Designing an antibody Fv against a single-stranded DNA-binding protein

The target is single-stranded DNA-binding protein from Synechococcales: MTASITLVGRAATPLAAVFYESGSVRVTFAVTINRRRFGGPSEPFFLELWGKPAQRAHDEVQLGALIGVVGDLRMQDGKPWILVDRLEVLCAPCSDAAEVA

The starting Fv, numbered sequentially along each of its heavy and light chains: VH: EVQLQESGPSLVKPSQTLSLTCSVTGDSVSSGAYSWIRKFPGNKLEYMGYISKKGVTIYHPSLKSRISITRDTSKNQHYLQLSSVTTEDTATYYCANEPNGYWGEGTLVTVSA VL: DIVLTQSPATLSVTPGDSVSLSCRASQSINDYLHWYQQKSHESPRLLIKYATTLESGIPSRFSGSGSGTDFTLSINSVETEDFGMYFCQQDLSTISTFGGGTKLEIK

A model of the two together, with the target as the first chain:
Amino acid sequence: MTASITLVGRAATPLAAVFYESGSVRVTFAVTINRRRFGGPSEPFFLELWGKPAQRAHDEVQLGALIGVVGDLRMQDGKPWILVDRLEVLCAPCSDAAEVA
Amino acid sequence: EVQLQESGPSLVKPSQTLSLTCSVTGDSVSSGAYSWIRKFPGNKLEYMGYISKKGVTIYHPSLKSRISITRDTSKNQHYLQLSSVTTEDTATYYCANEPNGYWGEGTLVTVSA
Amino acid sequence: DIVLTQSPATLSVTPGDSVSLSCRASQSINDYLHWYQQKSHESPRLLIKYATTLESGIPSRFSGSGSGTDFTLSINSVETEDFGMYFCQQDLSTISTFGGGTKLEIK
């Protein structure tokens, strides 16, 4: 059994897409949330999307975009993965590259 | 407002290639994804395939060997080519955006000797 | 392949009646289900997106419900302009599929 999760975070890696002979599409990438206030380092959640929602995310989600995610949380190889049901872009990358370092 | 219009021949002979054009106004073909959908006699709809915003094409497995979807951003058009047609390809062909909220008027294509 | 089964195939009603059209998916599609109306010699018109969200410009007598595998389009007080074909579509798959349609016709 998996836990349902809703989170808001920023795309922390480029979206990686795999296109299968069957026509299926799998997209993976990482998202981070700001958890500094609660005493831990920001650790990524790994996102997995399939099908048309995956293709849409691959088209629309830029590195650093603020996204909202709903899906099922599971542990896979000791890492937190979310099998995404819904993903929404809340804000395109609003920060300049000058703010990053 | 996005508008789509299909154009091309209404009659194609068996074994030939069906070529259709979708002209888009009110948006750029490169700012969204676009699909081709056909409606057979008897009201059965089949999603043939699409071209993504980034130019990736995905096709229905049963058509994969004979379908090609392309676009020309300078003309703001996308295209369907279906090779080796048979009478079973007789249908009304629609282009649509993704998600499929805007559809063209459709063009009837008859495959007949 | 995700198969969508629509029922009934034909629904004969009098204007003013309220009706429900069924679409059942062969596996869960969450809320990735859309409803279309197609009148004779017209292209399909999107009515409901994501199972329940009414498309802009569609009369409020249309509503959608359901999630997972069982979905319903409801028309409260059918008007003469509502007669025609109704299709459901899933787009959870990269290549989406349509139901076989329900014909709504005057009794």
């Amino acid at each position: 059994m998996t836990a349902s999760i809703t989170l808001v975070g920023r795309a922390a890696t480029p979206l990686a897409a795999v296109f299968y002979e069957s026509g299926s599409v799998r997209v993976t990438f990482a998202v981070t949330i700001n958890r500094r206030r609660f005493g831990g380092p920001s650790e990524p959640f790994f996102l997995e999307l399939w099908g048309k929602p995956a293709q849409r995310a691959h088209d629309e989600v830029q590195l650093g975009a603020l996204i909202g995610v709903v899906g099922d949380l599971r542990m896979q190889d000791g890492k937190p993965w979310i099998l995404v049901d819904r993903l929404e872009v809340l804000c395109a990358p609003c920060s300049d590259a000058a703010e990053v370092a | 407002e996005v508008q789509l219009q299909e154009s091309g021949p209404s009659l194609v002979k068996p074994s030939q290639t069906l070529s259709l054009t979708c002209s888009v106004t009110g948006d750029s073909v490169s700012s969204g994804a676009y699909s081709w959908i056909r409606k057979f006699p008897g009201n059965k709809l089949e999603y043939m395939g699409y071209i993504s915003k980034k130019g990736v094409t995905i096709y229905h497995p049963s058509l994969k060997s004979r379908i090609s979807i392309t676009r020309d951003t300078s003309k703001n058009q996308h295209y369907l080519q279906l090779s080796s047609v048979t009478t079973e390809d007789t249908a009304t062909y629609y282009c649509a955006n993704e998600p499929n909220g805007y559809w063209g008027e459709g063009t009837l294509v008859t495959v007949s000797a | 392949d995700i198969v969508l089964t629509q029922s009934p195939a034909t629904l004969s009603v009098t204007p003013g009646d309220s009706v429900s059209l069924s679409c059942r998916a062969s596996q869960s599609i969450n809320d990735y289900l859309h409803w279309y109306q197609q009148k004779s010699h017209e292209s399909p018109r999107l009515l409901i997106k994501y199972a329940t969200t009414l498309e802009s410009g569609i009369p409020s007598r249309f509503s959608g419900s359901g999630s997972g595998t069982d979905f319903t389009l409801s028309i409260n007080s059918v008007e003469t302009e509502d007669f025609g074909m109704y299709f459901c579509q899933q787009d959870l798959s990269t290549i989406s599929t349509f139901g076989g349609g329900t014909k709504l016709e005057i009794k």

All structures and binding outcomes here are computational predictions, not measurements.

Q: Compare the heavy E98D design with the template, meaning the best design so far, here the starting Fv. Which is predicted to bind more tightly?

A: Neither; they look equivalent. Heavy E98, in CDR-H3, forms salt bridges with target K52 and R56. Aspartate is a carbon shorter but reaches the same partners, which suggests either acid suits this basic patch. Light T94 loses its backbone hydrogen bond to target K52 at no evident cost. The template stays.

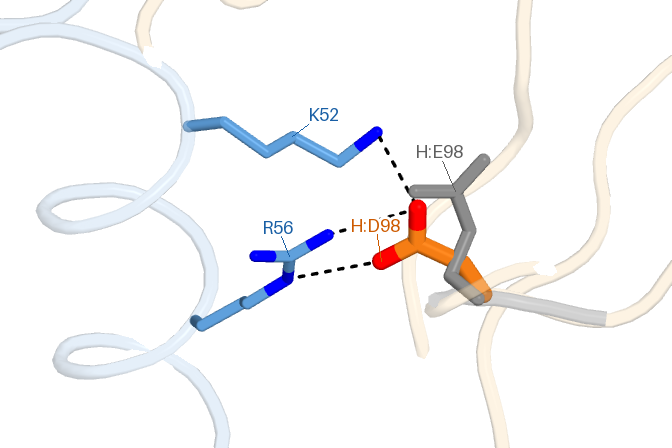
Heavy E98D beside target K52 and R56, with the old side chain gray, the new one orange and target residues blue. Here and below, any dashes link polar atoms that lie close in one sampled model; a bond that most other predictions lack is treated as absent in the text.

Q: Should I expect heavy E98D, light N30I and light L92K together to leave binding intact, or change it?

A: Expect a change for the better. In CDR-L1, light I30 rests against target D85, where asparagine made a hydrogen bond. In CDR-L3, light K92 keeps the backbone-to-backbone hydrogen bond with target K52 but gives up leucine's contact with target P53.

Elsewhere, heavy S52 gains a hydrogen bond to target D59 and heavy I58 meets target Q55, while hydrogen bonds from heavy K64 to target E21 and from light T94 to target K52 disappear. Heavy E98D is neutral alone, and no single substitution can take the credit. All three enter the template.

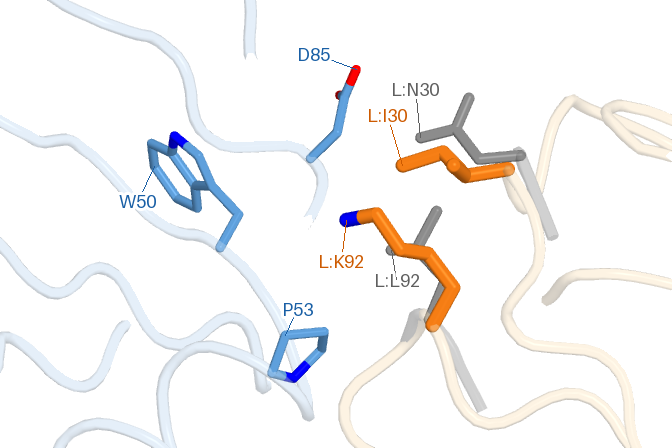
Light L92K and N30I with target W50, P53 and D85.

Q: What happens to predicted binding with light K92M?

A: It likely goes down. Methionine keeps the backbone bond to target K52, but heavy S52 loses its hydrogen bond to target D59. Methionine is about as long as lysine and uncharged, so charge or polarity may help here, although the local contacts do not show how. The template keeps light K92.

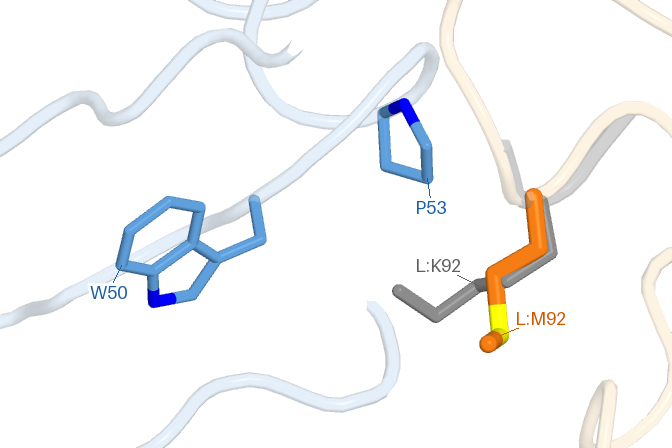
Light K92M near target W50 and P53.

Q: Which is predicted to bind more tightly, the template or a design with heavy V56I, light K92V and light S93N?

A: The template, by a wide margin. The substituted positions behave much as before: heavy I56 in CDR-H2 lies against target F19, light V92 keeps the backbone bond to target K52, and light N93 only grazes target G51 and K52.

Farther away, heavy S52, heavy I58 and light Y32 lose contacts with target D59, Q55 and R86, respectively, though heavy K64 regains its bond to the backbone of target E21. Losing lysine may contribute, given the methionine result, but this design cannot separate the causes. None of its substitutions is kept.

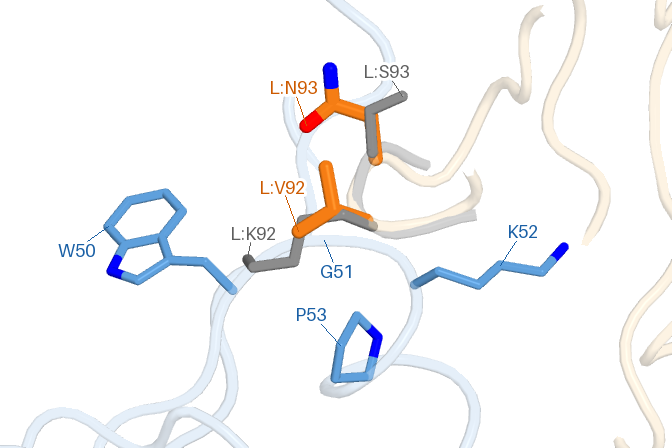
Light K92V and S93N with target W50, G51, K52 and P53.

Q: Should I expect light D31N to leave binding intact, or change it?

A: Expect it to stay intact. Light D31, in CDR-L1, forms a salt bridge with target R86, which neutral asparagine hardly reaches. Light Y32 and Y50 also come away from that arginine, and heavy I58 from target Q55. The salt bridge seems dispensable, perhaps because pairing charges barely repays the cost of taking them out of water. The template is unchanged.

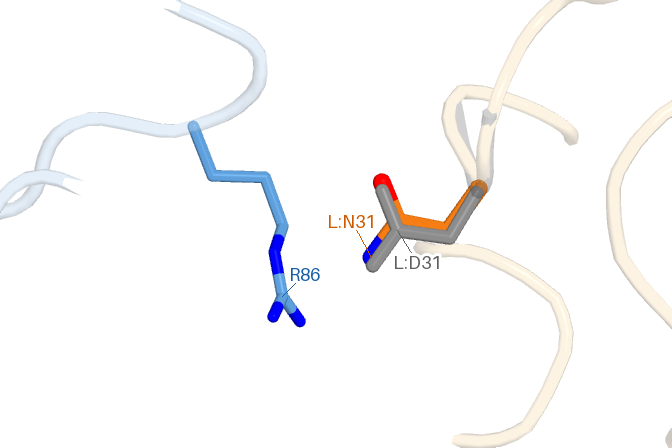
Light D31N beside target R86.

Q: What happens to predicted binding with heavy Y50L?

A: It likely goes up. This CDR-H2 tyrosine lies against target K52 and Q55, and leucine keeps only the latter contact. Around it, heavy I58 shifts from target Q55 to G23, heavy K64 hydrogen bonds to the backbone of target E21, and light T94 settles against target G51. Removing the bulky ring may let the neighbors fit more closely. Heavy L50 joins the template.

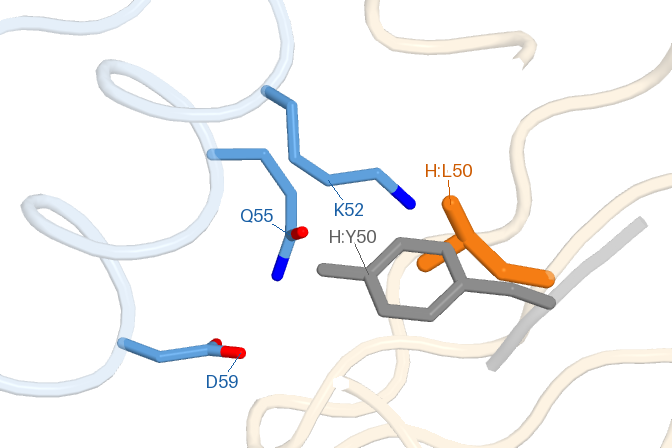
Heavy Y50L with target K52, Q55 and D59.

Q: Compare light Y50P with the template: which has the tighter predicted binding?

A: Neither; they come out alike. The CDR-L2 tyrosine leans on target R86, while proline only brushes it. As with light D31N, loosening contact with this arginine appears to cost little. The template keeps tyrosine.

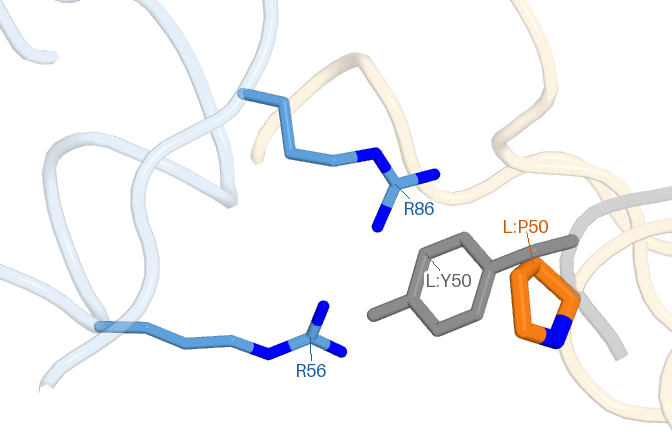
Light Y50P near target R56 and R86.

Q: Should I expect light S93A to change binding?

A: No, it is predicted to remain intact. Serine and alanine at this CDR-L3 position both just skim target G51 and K52, so the hydroxyl seems to add little. The substitution is not carried forward.

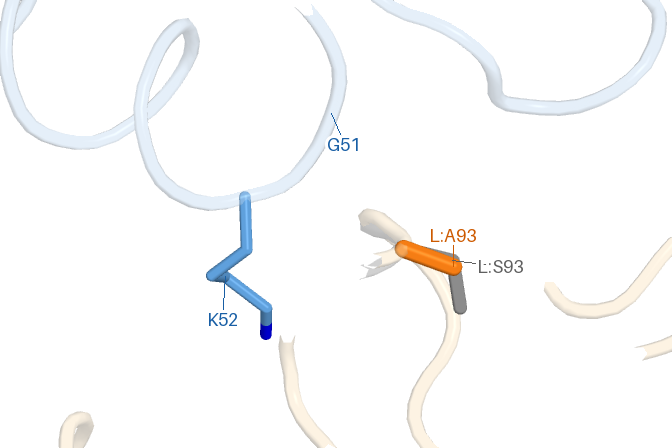
Light S93A beside target G51 and K52.

Q: What happens to predicted binding with heavy V56I alone?

A: It likely stays put. Valine and isoleucine each offer a branched, nonpolar surface to the ring of target F19, and the extra carbon brings no clear benefit. This suggests that the large drop in the earlier design containing heavy V56I comes from light K92V, light S93N or the combination. The template keeps valine.

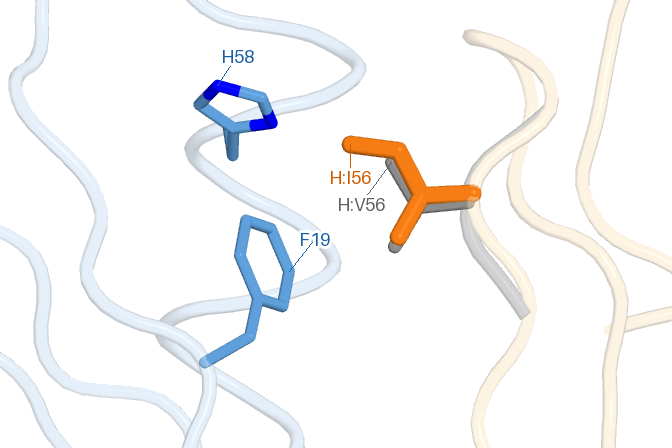
Heavy V56I with target F19 and H58.

Q: Compare heavy A33P with the template: which is predicted to hold the target more tightly?

A: Neither; they look equivalent. Heavy A33, in CDR-H1, makes only glancing contact with target Q55 and D59, and so does proline. The loop apparently tolerates the more rigid residue without profiting from it. The template stands.

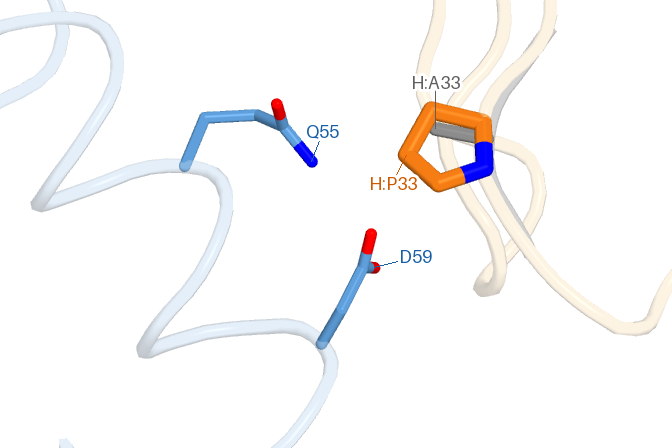
Heavy A33P near target Q55 and D59.

Q: Should I expect heavy P99N to leave binding intact, or change it?

A: Expect it to improve. Proline in CDR-H3 sits against target R56, whereas asparagine scarcely touches it. However, the backbone of neighboring heavy D98 now hydrogen bonds to that arginine. Proline restricts backbone geometry, so replacing it plausibly frees the loop to make this bond. Heavy N99 becomes part of the template.

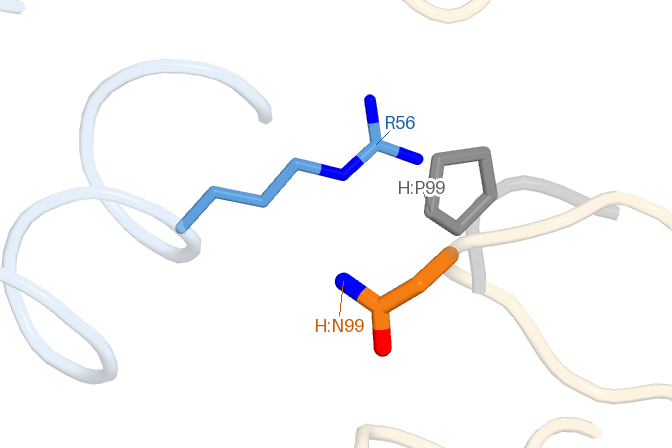
Heavy P99N beside target R56.

Q: What happens to predicted binding with heavy K53R, heavy I58T and light I95T together?

A: It likely falls sharply. In CDR-H2, heavy R53 still engages target D59 but lacks lysine's salt bridge to target E60. Nearby, heavy T58 trades isoleucine's packing against target F19 and G23 for a hydrogen bond to target Q55. Light position 95, in CDR-L3, has no lasting target contact either way.

Heavy N99 gains a hydrogen bond to target E60, but heavy L50, K54 and P61 lose their packing with target Q55, H58 and S22, respectively. The new hydrogen bonds probably cannot replace the lost salt bridge and close fit, though no one substitution can be blamed. All are set aside.

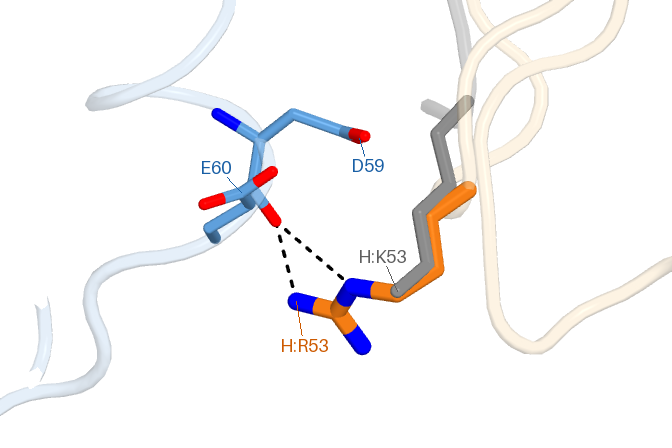
Heavy K53R with target D59 and E60.

Q: Between heavy Y59V and the template, which is predicted to bind more tightly?

A: Neither has the edge. Although this position belongs to CDR-H2, neither tyrosine nor valine stays in touch with the target, which probably explains why the change in size matters so little. The template keeps tyrosine.

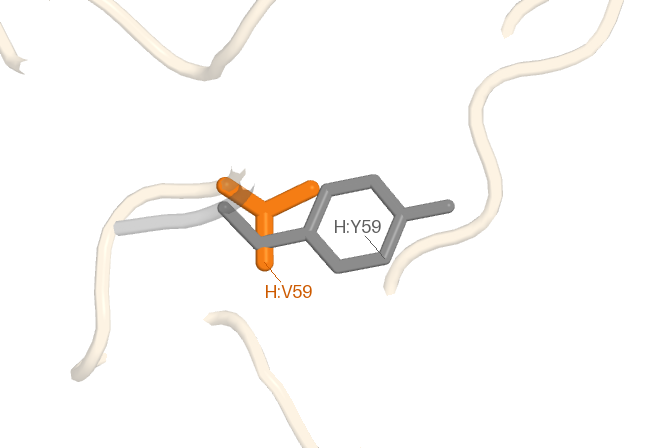
Heavy Y59V, with no target residue close enough to draw.

Q: Should I expect heavy S52R to leave binding intact, or change it?

A: Expect a large change for the worse. The small CDR-H2 serine hydrogen bonds to target D59. Arginine makes a salt bridge there, hydrogen bonds to target H58, and presses against target F19, Q55 and D59.

Meanwhile, heavy L50 and K54 lose their packing with target Q55 and H58, respectively, and heavy K53 loses its backbone bond to target D59. The long side chain seems to wedge the loop out of place, so its own contacts come at its neighbors' expense. The template keeps serine.

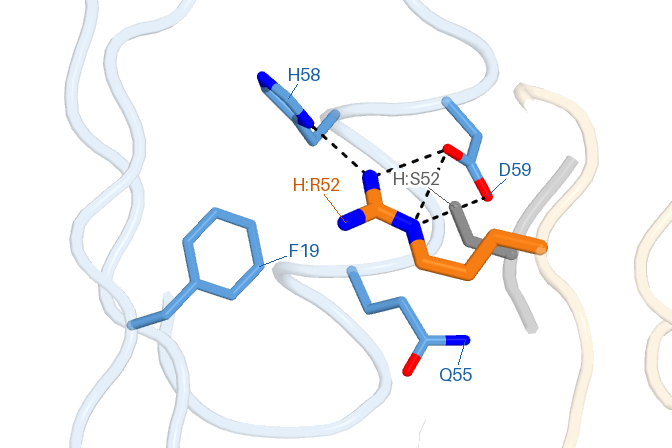
Heavy S52R with target F19, Q55, H58 and D59.

Q: What happens to predicted binding when heavy S52R, heavy K53R and light S93A are combined?

A: It likely drops a long way. Heavy R52 again replaces serine's hydrogen bond with a salt bridge to target D59 and reaches target F19 and H58. Heavy R53 still touches target D59 but loses its own backbone's bond to it, along with the salt bridge to target E60. Light A93, like serine, barely meets the target.

Heavy L50 also comes off target Q55, and heavy K54 loses its backbone bond and packing with target D59. Heavy S52R causes a large predicted loss alone, so it could account for this one. The template is unchanged.

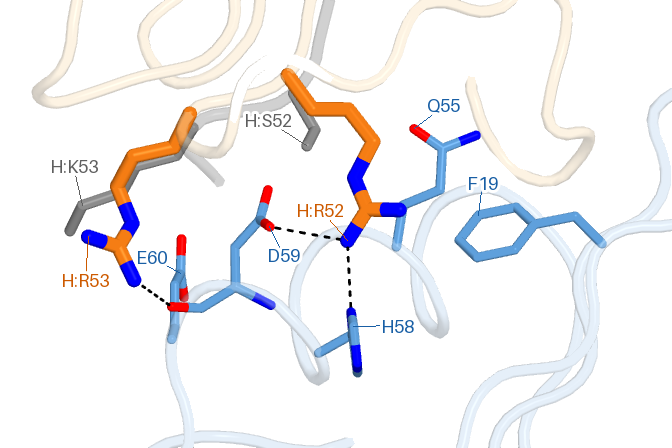
Heavy S52R and K53R with target F19, Q55, H58, D59 and E60.

Q: Compare light T94V with the template: which is predicted to bind more tightly?

A: Neither; they are about level. This CDR-L3 threonine hydrogen bonds to the backbones of target G23 and G51. Valine has a similar shape but no hydroxyl, so it loses those bonds while still nestling against target V25 and G51 and keeping a backbone bond to target K52. Shape may matter more than polarity here. Threonine stays in the template.

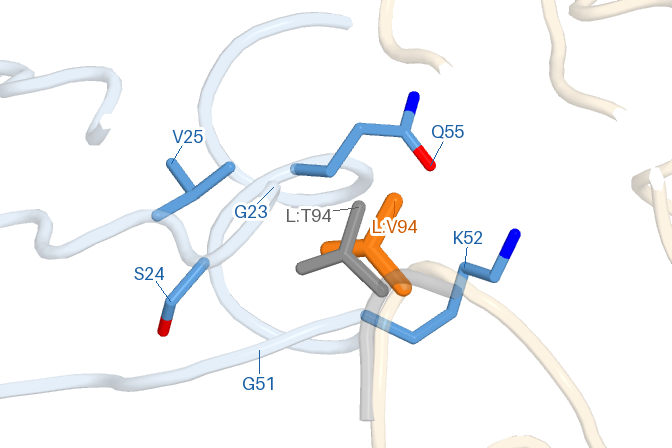
Light T94V among target G23, S24, V25, G51, K52 and Q55.

Q: Should I expect light S93T to leave binding intact, or change it?

A: Expect it to stay intact. Threonine, like serine, only grazes target G51 and K52, so its added methyl group seems to find little to do. The template keeps serine.

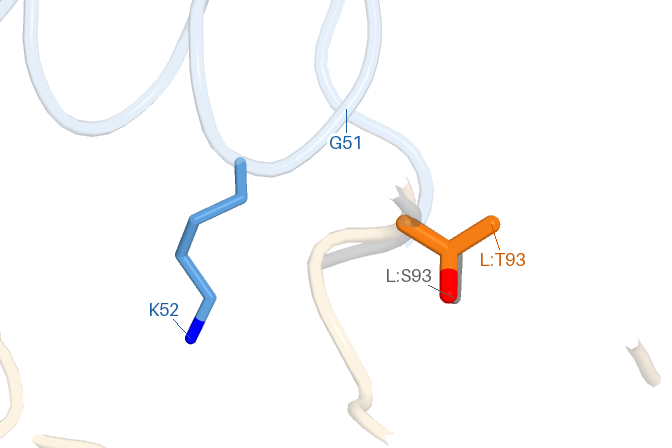
Light S93T beside target G51 and K52.

The best design overall carries heavy Y50L, E98D and P99N with light N30I and L92K. It is predicted to bind far better than the starting Fv, and its interface is modelled with confidence.

Its sequence: VH: EVQLQESGPSLVKPSQTLSLTCSVTGDSVSSGAYSWIRKFPGNKLEYMGLISKKGVTIYHPSLKSRISITRDTSKNQHYLQLSSVTTEDTATYYCANDNNGYWGEGTLVTVSA VL: DIVLTQSPATLSVTPGDSVSLSCRASQSIIDYLHWYQQKSHESPRLLIKYATTLESGIPSRFSGSGSGTDFTLSINSVETEDFGMYFCQQDKSTISTFGGGTKLEIK

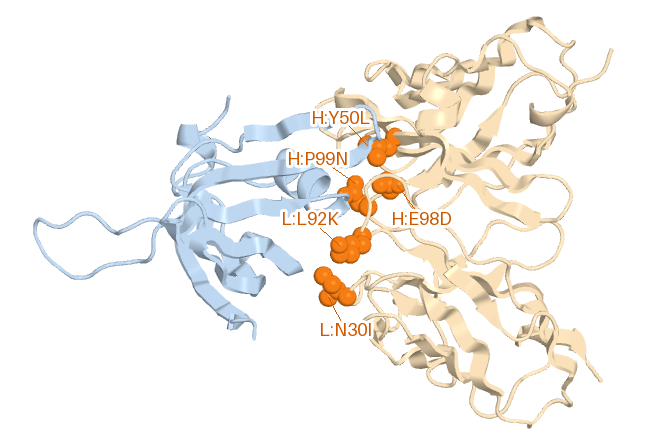
The whole final complex, with the target pale blue, the binder pale orange and side chains that differ from the start as orange spheres.

The predictions favor a binder that matches the charges along the target helix running from K52 to E60. At the basic end, an acid at heavy 98 pairs with target K52 and R56, and asparagine is preferred to proline next door at heavy 99. Heavy Y47 hydrogen bonds to target K52 and light D91 pairs with target R56, though neither is tested by substitution.

Toward the acidic end, they favor a closely seated CDR-H2: leucine over tyrosine at heavy 50, a small serine at heavy 52, and heavy K53 and K54 engaging target H58, D59 and E60. Branched nonpolar side chains at heavy 56 and 58 cover target F19. In CDR-L3, they favor lysine at light 92 and a compact threonine or valine at light 94, each bonding to target K52 through its backbone. Light I30 rests on target D85, but its separate value is unknown.

Heavy 33 and 59 and light 31, 50 and 93 tolerate the single substitutions tried. The predictions argue against arginine at heavy 52 and a nonpolar residue at light 92. Less directly, they also warn against combinations that give up the salt bridge to target E60 and the packing at heavy 58.